Mutating a minibinder against a MarR family regulator

The target is a MarR family winged helix-turn-helix transcriptional regulator from Streptomyces avermitilis: MPGGPGNRRIAGSWPGESCRWALATDLFAARIEAYELKPKHVGLMVVLDAGRASSQLEVAGVMGVAPSLVVALADHLEKLGAIRRVRDSIDRRRQLLTLTEHGRELLTACGKLAQSADTEFAADLTAAESAVLSGLLERLGARQGLPTAATDH

The starting binder has 74 residues: MSEEEIAIIRSLLAERFATIFFRAFLKDDDDDDDGGGGGSSESKEELFPAFVAFARKQMSKEIEKLLKKKKKSQ

The site is mostly helical. The binder's first helix runs from the target's L136 and R139, past W21 and D118, to a hydrophobic patch around F28 and A114. Its second helix meets target V46, L107 and Q115. All structures and effects here are computed predictions about the interface, not measurements. Each step mutates the template, the best binder so far.

Step 1 swaps in F17M/F25Y/E45A, which greatly boosts predicted binding. In the first helix, Y25 keeps the phenylalanine's contacts and adds a hydrogen bond to the backbone of target M63. The flexible M17 stays against target G111 and Q115 but leaves A114, while position 45 makes no lasting contact. All three mutations enter the template, their separate contributions unresolved.

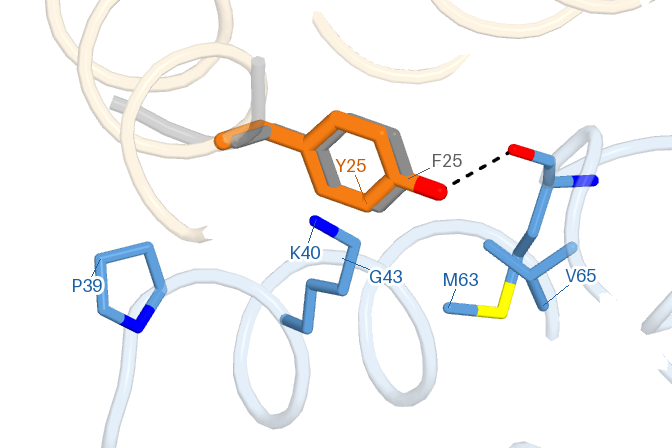
F25Y beside target K40, G43 and M63, with the old side chain gray, the new one orange and target residues blue. Each close-up shows one of several predicted models, with close polar atoms joined by dashes; a bond that most other predictions lack is treated as absent in the text.

Once step 2's L13Q/F54L/K61Q is in the sequence, predicted affinity is much lower. Q13 hydrogen-bonds to target D118, L54 reaches target V46 as well as L107, and position 61 stays off the interface. However, the binder shifts, and its M1 loses target L136, R139 and L140.

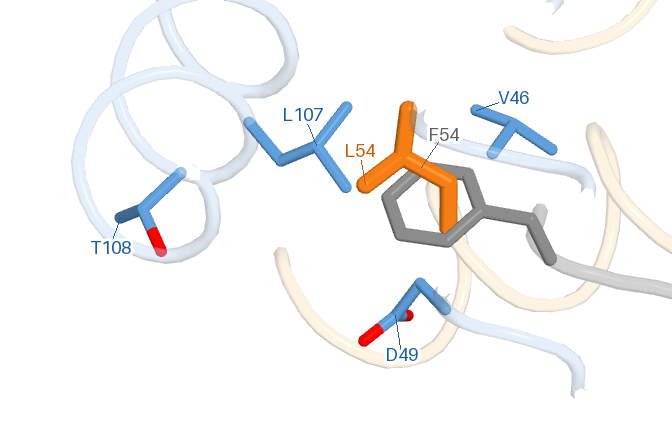
F54L near target V46 and L107.

Step 3, E5Y/F21Y/A24M, is a large predicted setback. The variant cannot be placed reliably, so its contacts are unknown. It removes the charge that pairs with target R139 and enlarges two side chains facing target F28, possibly crowding that patch.

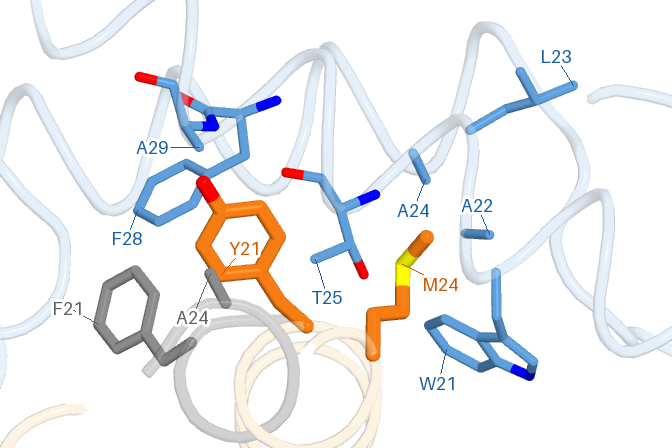
F21Y/A24M laid onto the template's pose, near target W21, T25 and F28.

In step 4, E5I/T19W/E62K severely impairs modelled binding, again leaving the binder's placement uncertain. In the template, E5 pairs with target R139, T19 rests on target W21 and E62 hydrogen-bonds to target Q115. Disturbing any of these could be responsible.

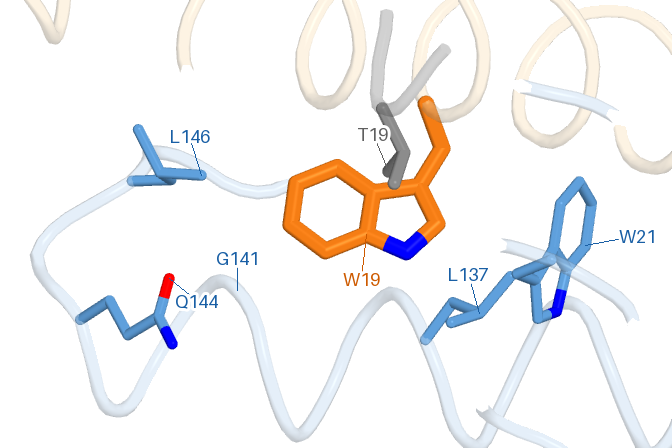
T19W near target W21 and L137.

With I9T/E46M/E62L in place for step 5, expected affinity is lower. The smaller, more polar T9 keeps target L136 but loses L133, and L62 cannot hydrogen-bond to target Q115. New packing between M46 and target V62 apparently does not compensate.

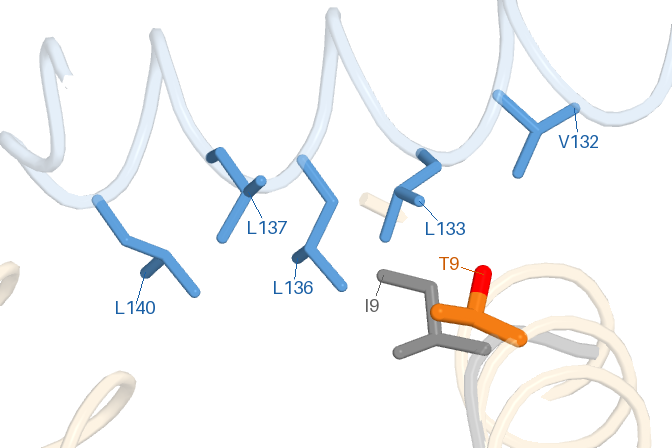
I9T near target L133 and L136.

Step 6, R16Q/L47A/Q58A, amounts to a major computed setback, with no dependable binding arrangement. Glutamine cannot reproduce R16's salt bridge to target D118, and alanine cannot supply Q58's hydrogen bond to the backbone of target T108. The template's L47 only grazes the target.

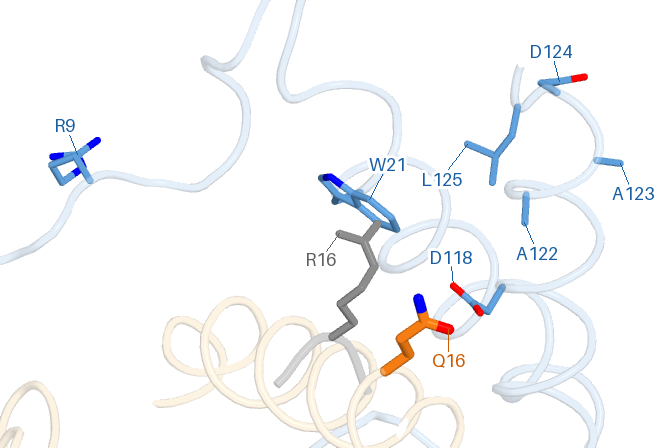
R16Q near target W21, D118 and L125.

Swapped into the template at step 7, S2T/R16E/M59I weakens predicted binding. E16 still touches target W21, but puts a negative charge beside target D118, likely turning attraction into repulsion. I59 also loosens the contact with target Q115, while position 2 remains unengaged.

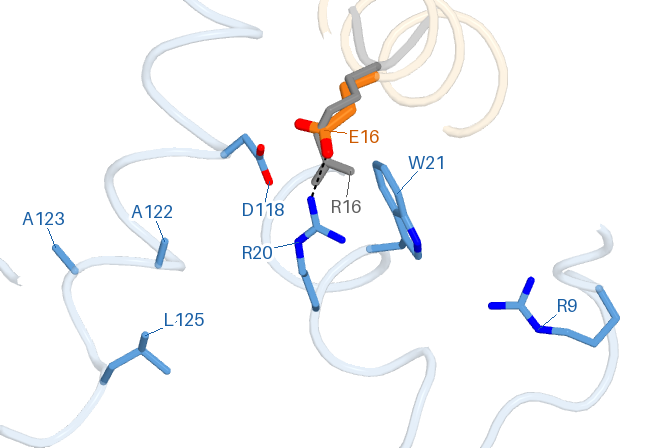
R16E near target W21 and D118.

Once step 8 introduces T19I/K27L/Q58I, modelled affinity is far lower. I19 still rests on target W21, but the other mutations remove the salt bridge to target D26 and the hydrogen bond to target T108. The binder moves, and its E5 parts from target L136 and R139.

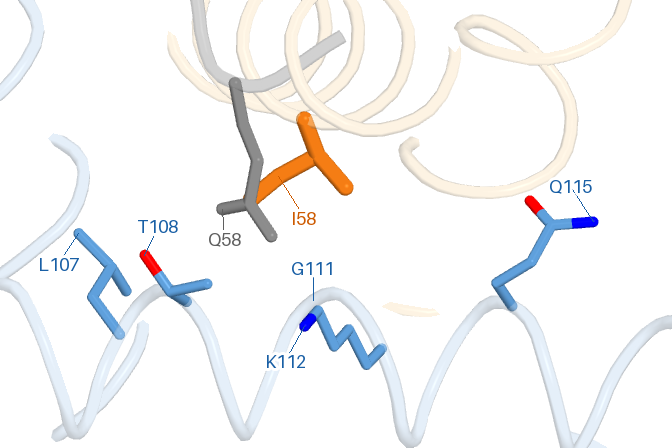
Q58I near target T108 and G111.

For step 9's I20M/Q58I/M59A, the prediction is a large setback. M20 trades target W21 for A24 and A117, I58 lacks the hydrogen bond to target T108, and the short A59 loses target Q115. The binder shifts here too, detaching its M1 from the patch around target L140.

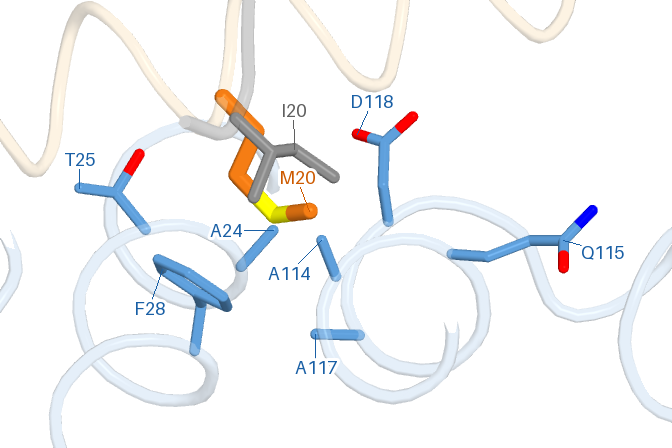
I20M among target A24, F28, A114 and A117.

In step 10, M17F/L47V/A50E sharply impairs predicted binding. E50 gains a salt bridge to target R52, and V47 remains marginal. The restored F17, however, lacks methionine's contact with target G111, and the binder's M59 and E62 both lose target Q115. A rigid ring may suit this spot less well than methionine.

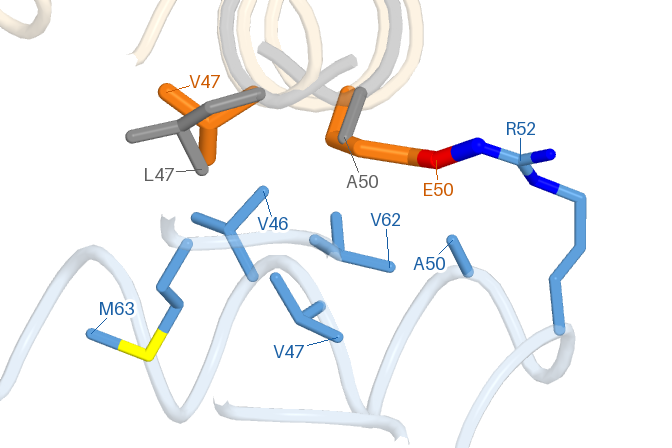
A50E/L47V near target V47, R52 and V62.

With step 11's F21M/A50L/Q58I, expected affinity is about unchanged, and the template stays. M21 retains only target F28 and A114 from the ring's broad footprint, whereas L50 settles against target V47, A50 and R52. Gains may offset losses. I58 again lacks the hydrogen bond to target T108, so that bond seems dispensable here.

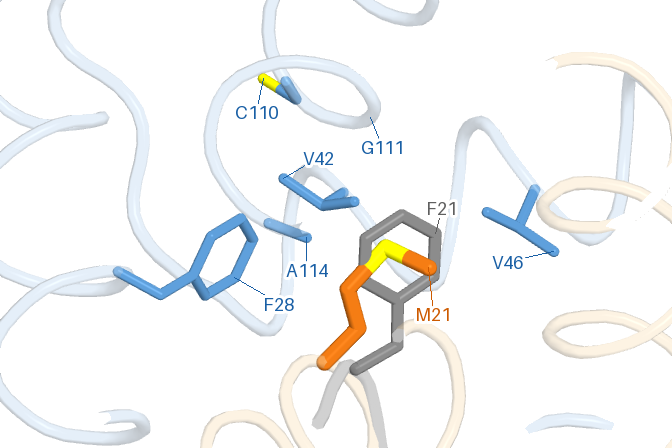
F21M among target F28, V42, V46 and A114.

Step 12, T19I/Y25F/A45E, is a neutral change in the predictions and is not kept. I19 preserves the contact with target W21, F25 gives up the hydrogen bond to target M63, and E45 stays unengaged. Undoing two of step 1's mutations costs little, which points to M17 as the source of that gain, unless I19 masks a loss.

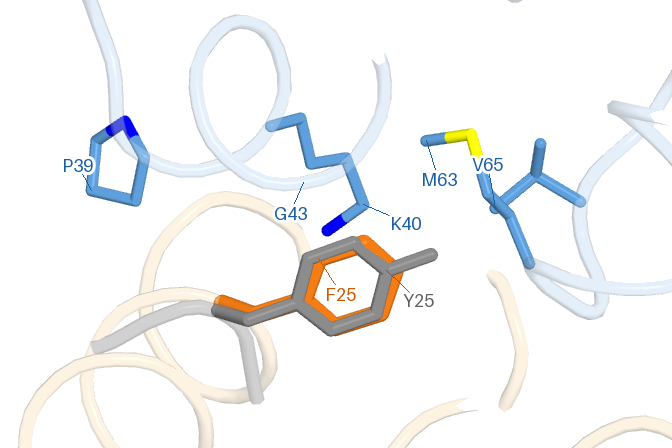
Y25F near target K40 and M63.

At step 13, L12W/T19V/A50Y leaves modelled binding about the same, so the template stands. Y50 spreads over target V47, A50, R52 and V62, and V19 keeps target W21. Meanwhile, binder positions 12 and 16 both lose target L125, perhaps cancelling any benefit.

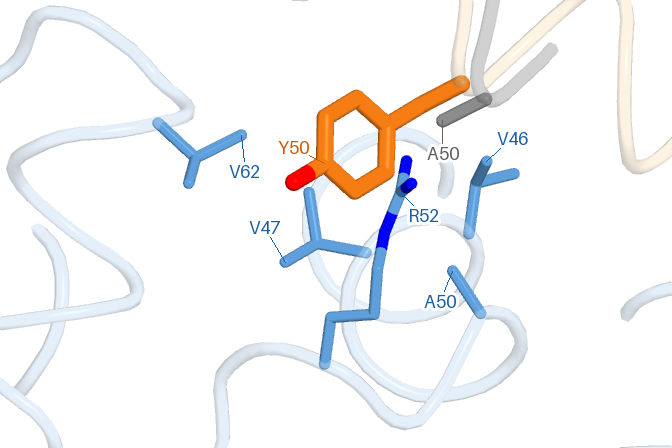
A50Y near target V47, R52 and V62.

Once step 14's E5R/E46N/F54L is in, computed affinity is much lower. R5 faces target R139 with a like charge where a salt bridge stood, a plausible penalty. N46 meets target V62 and L54 keeps target L107, but packing is lost elsewhere, including between binder L12 and target L133.

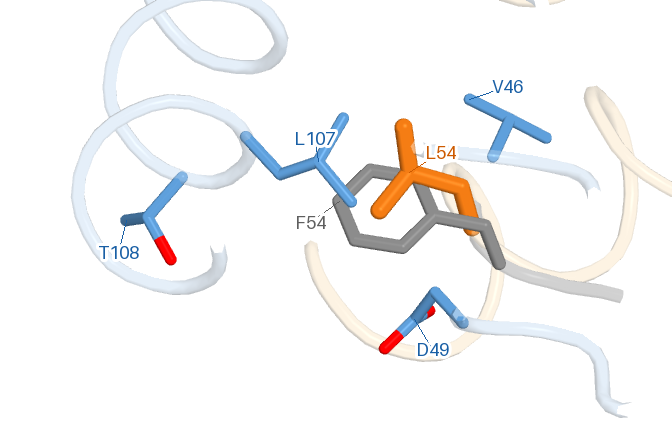
F54L beside target V46, L107 and T108.

Step 15, L12M/F21W/L66M, comes out as a large predicted setback. The bulkier W21 loses target V42 and V46, suggesting a poor fit. M12 lets go of target L125 and L133, and M66 of target A142, so tryptophan cannot take the blame alone.

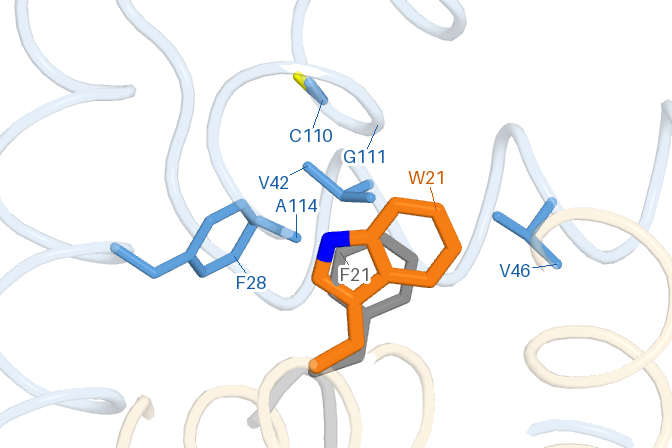
F21W among target F28, V42, C110 and A114.

Swapped in at step 16, G39P/L47M/A50L boosts predicted binding. Glancing contacts become real packing: the binder's loop residue P39 meets target G64 and V65, M47 lies across target G43, V47, V62 and M63, and L50 reaches target V47 and R52. Nonpolar side chains with more reach seem to suit this largely hydrophobic surface. All three join the template.

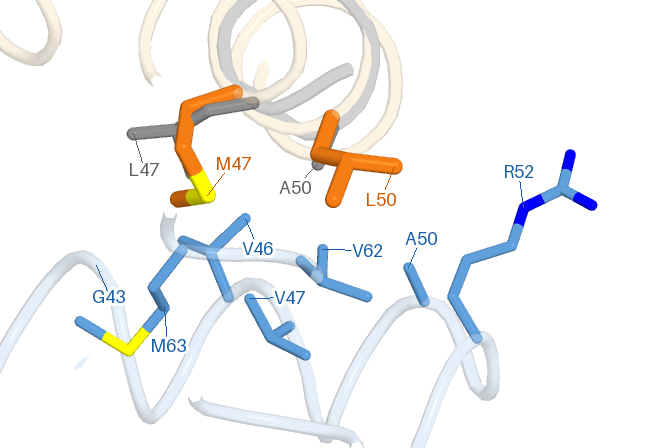
L47M/A50L near target V47, R52, V62 and M63.

With step 17's L13Q/E15K/K27E, expected affinity is lower. Neither Q13 nor K15 holds on to the target, and E27 replaces the salt bridge to target D26 with a likely repulsion. The binder shifts, and its E5 and I9 lose target L136.

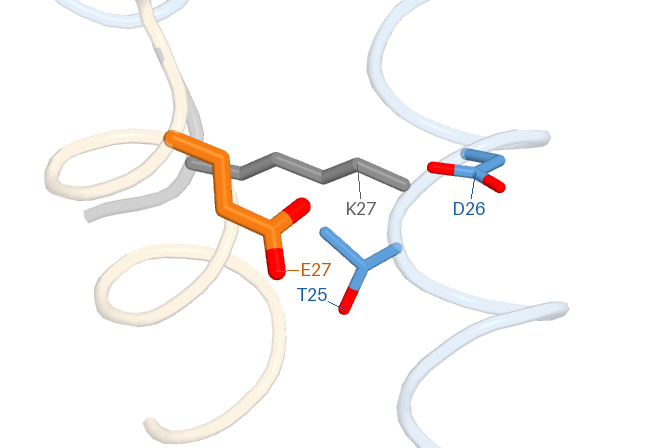
K27E near target T25 and D26.

Step 18 repeats I20M/Q58I/M59A on the newer template, and the prediction is a setback. M20 again gains target A117 and loses W21, I58 leaves target T108 for G111, and A59 loses target Q115. The binder's R16 also comes off target W21.

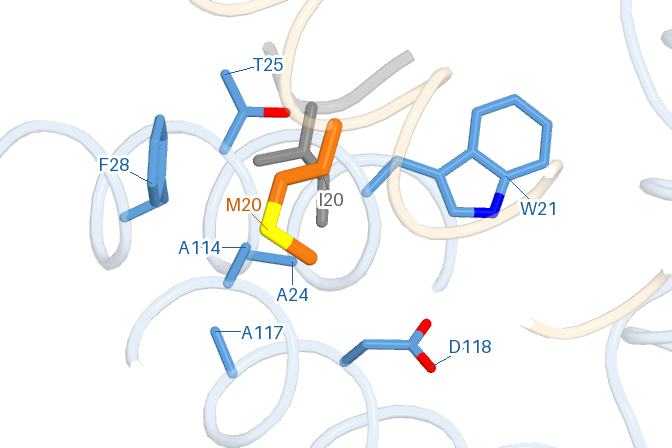
I20M near target W21, F28 and A117.

The best design comes from step 16, carries F17M/F25Y/G39P/E45A/L47M/A50L, and is predicted to bind far better than the start: MSEEEIAIIRSLLAERMATIFFRAYLKDDDDDDDGGGGPSSESKAEMFPLFVAFARKQMSKEIEKLLKKKKKSQ

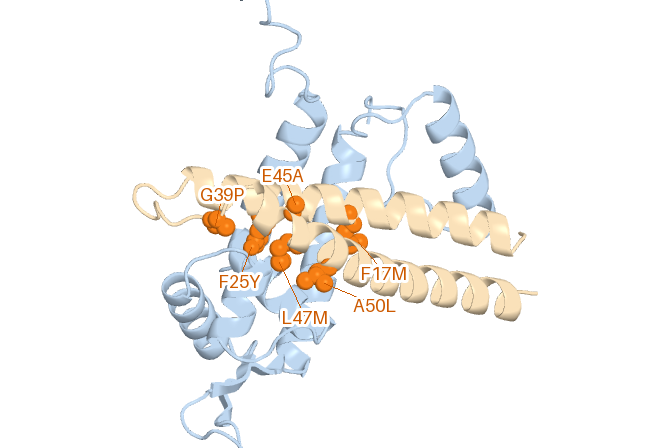
The final complex, with the target pale blue, the binder pale orange and side chains that differ from the start as orange spheres.

Against this target, the predictions favor a hydrophobic center on the binder's first helix, with M17, I20 and F21 covering the surface around target F28, G111 and A114. Position 25 appears to accept either phenylalanine or tyrosine. Nearer the N-terminus, binder M1, I9 and L12 cover target L133, L136 and L140. Complementary charges line the same helix: E5 for target R139, R16 for target D118 and K27 for target D26.

In the loop and second helix, the predictions favor the binder's P39, M47 and L50 together, packed against the target around V47 and V62 to V65. They also favor keeping M59 and the hydrogen-bonding E62 beside target Q115.

Designs fare worse in the predictions when they reverse the charge at binder position 5, 16 or 27, enlarge F21, replace I20 with methionine or shrink F54 to leucine. Because the mutations come in groups, each of these preferences is an inference. A new contact is a poor guide by itself, since several variants gain one while losing their hold elsewhere on the target.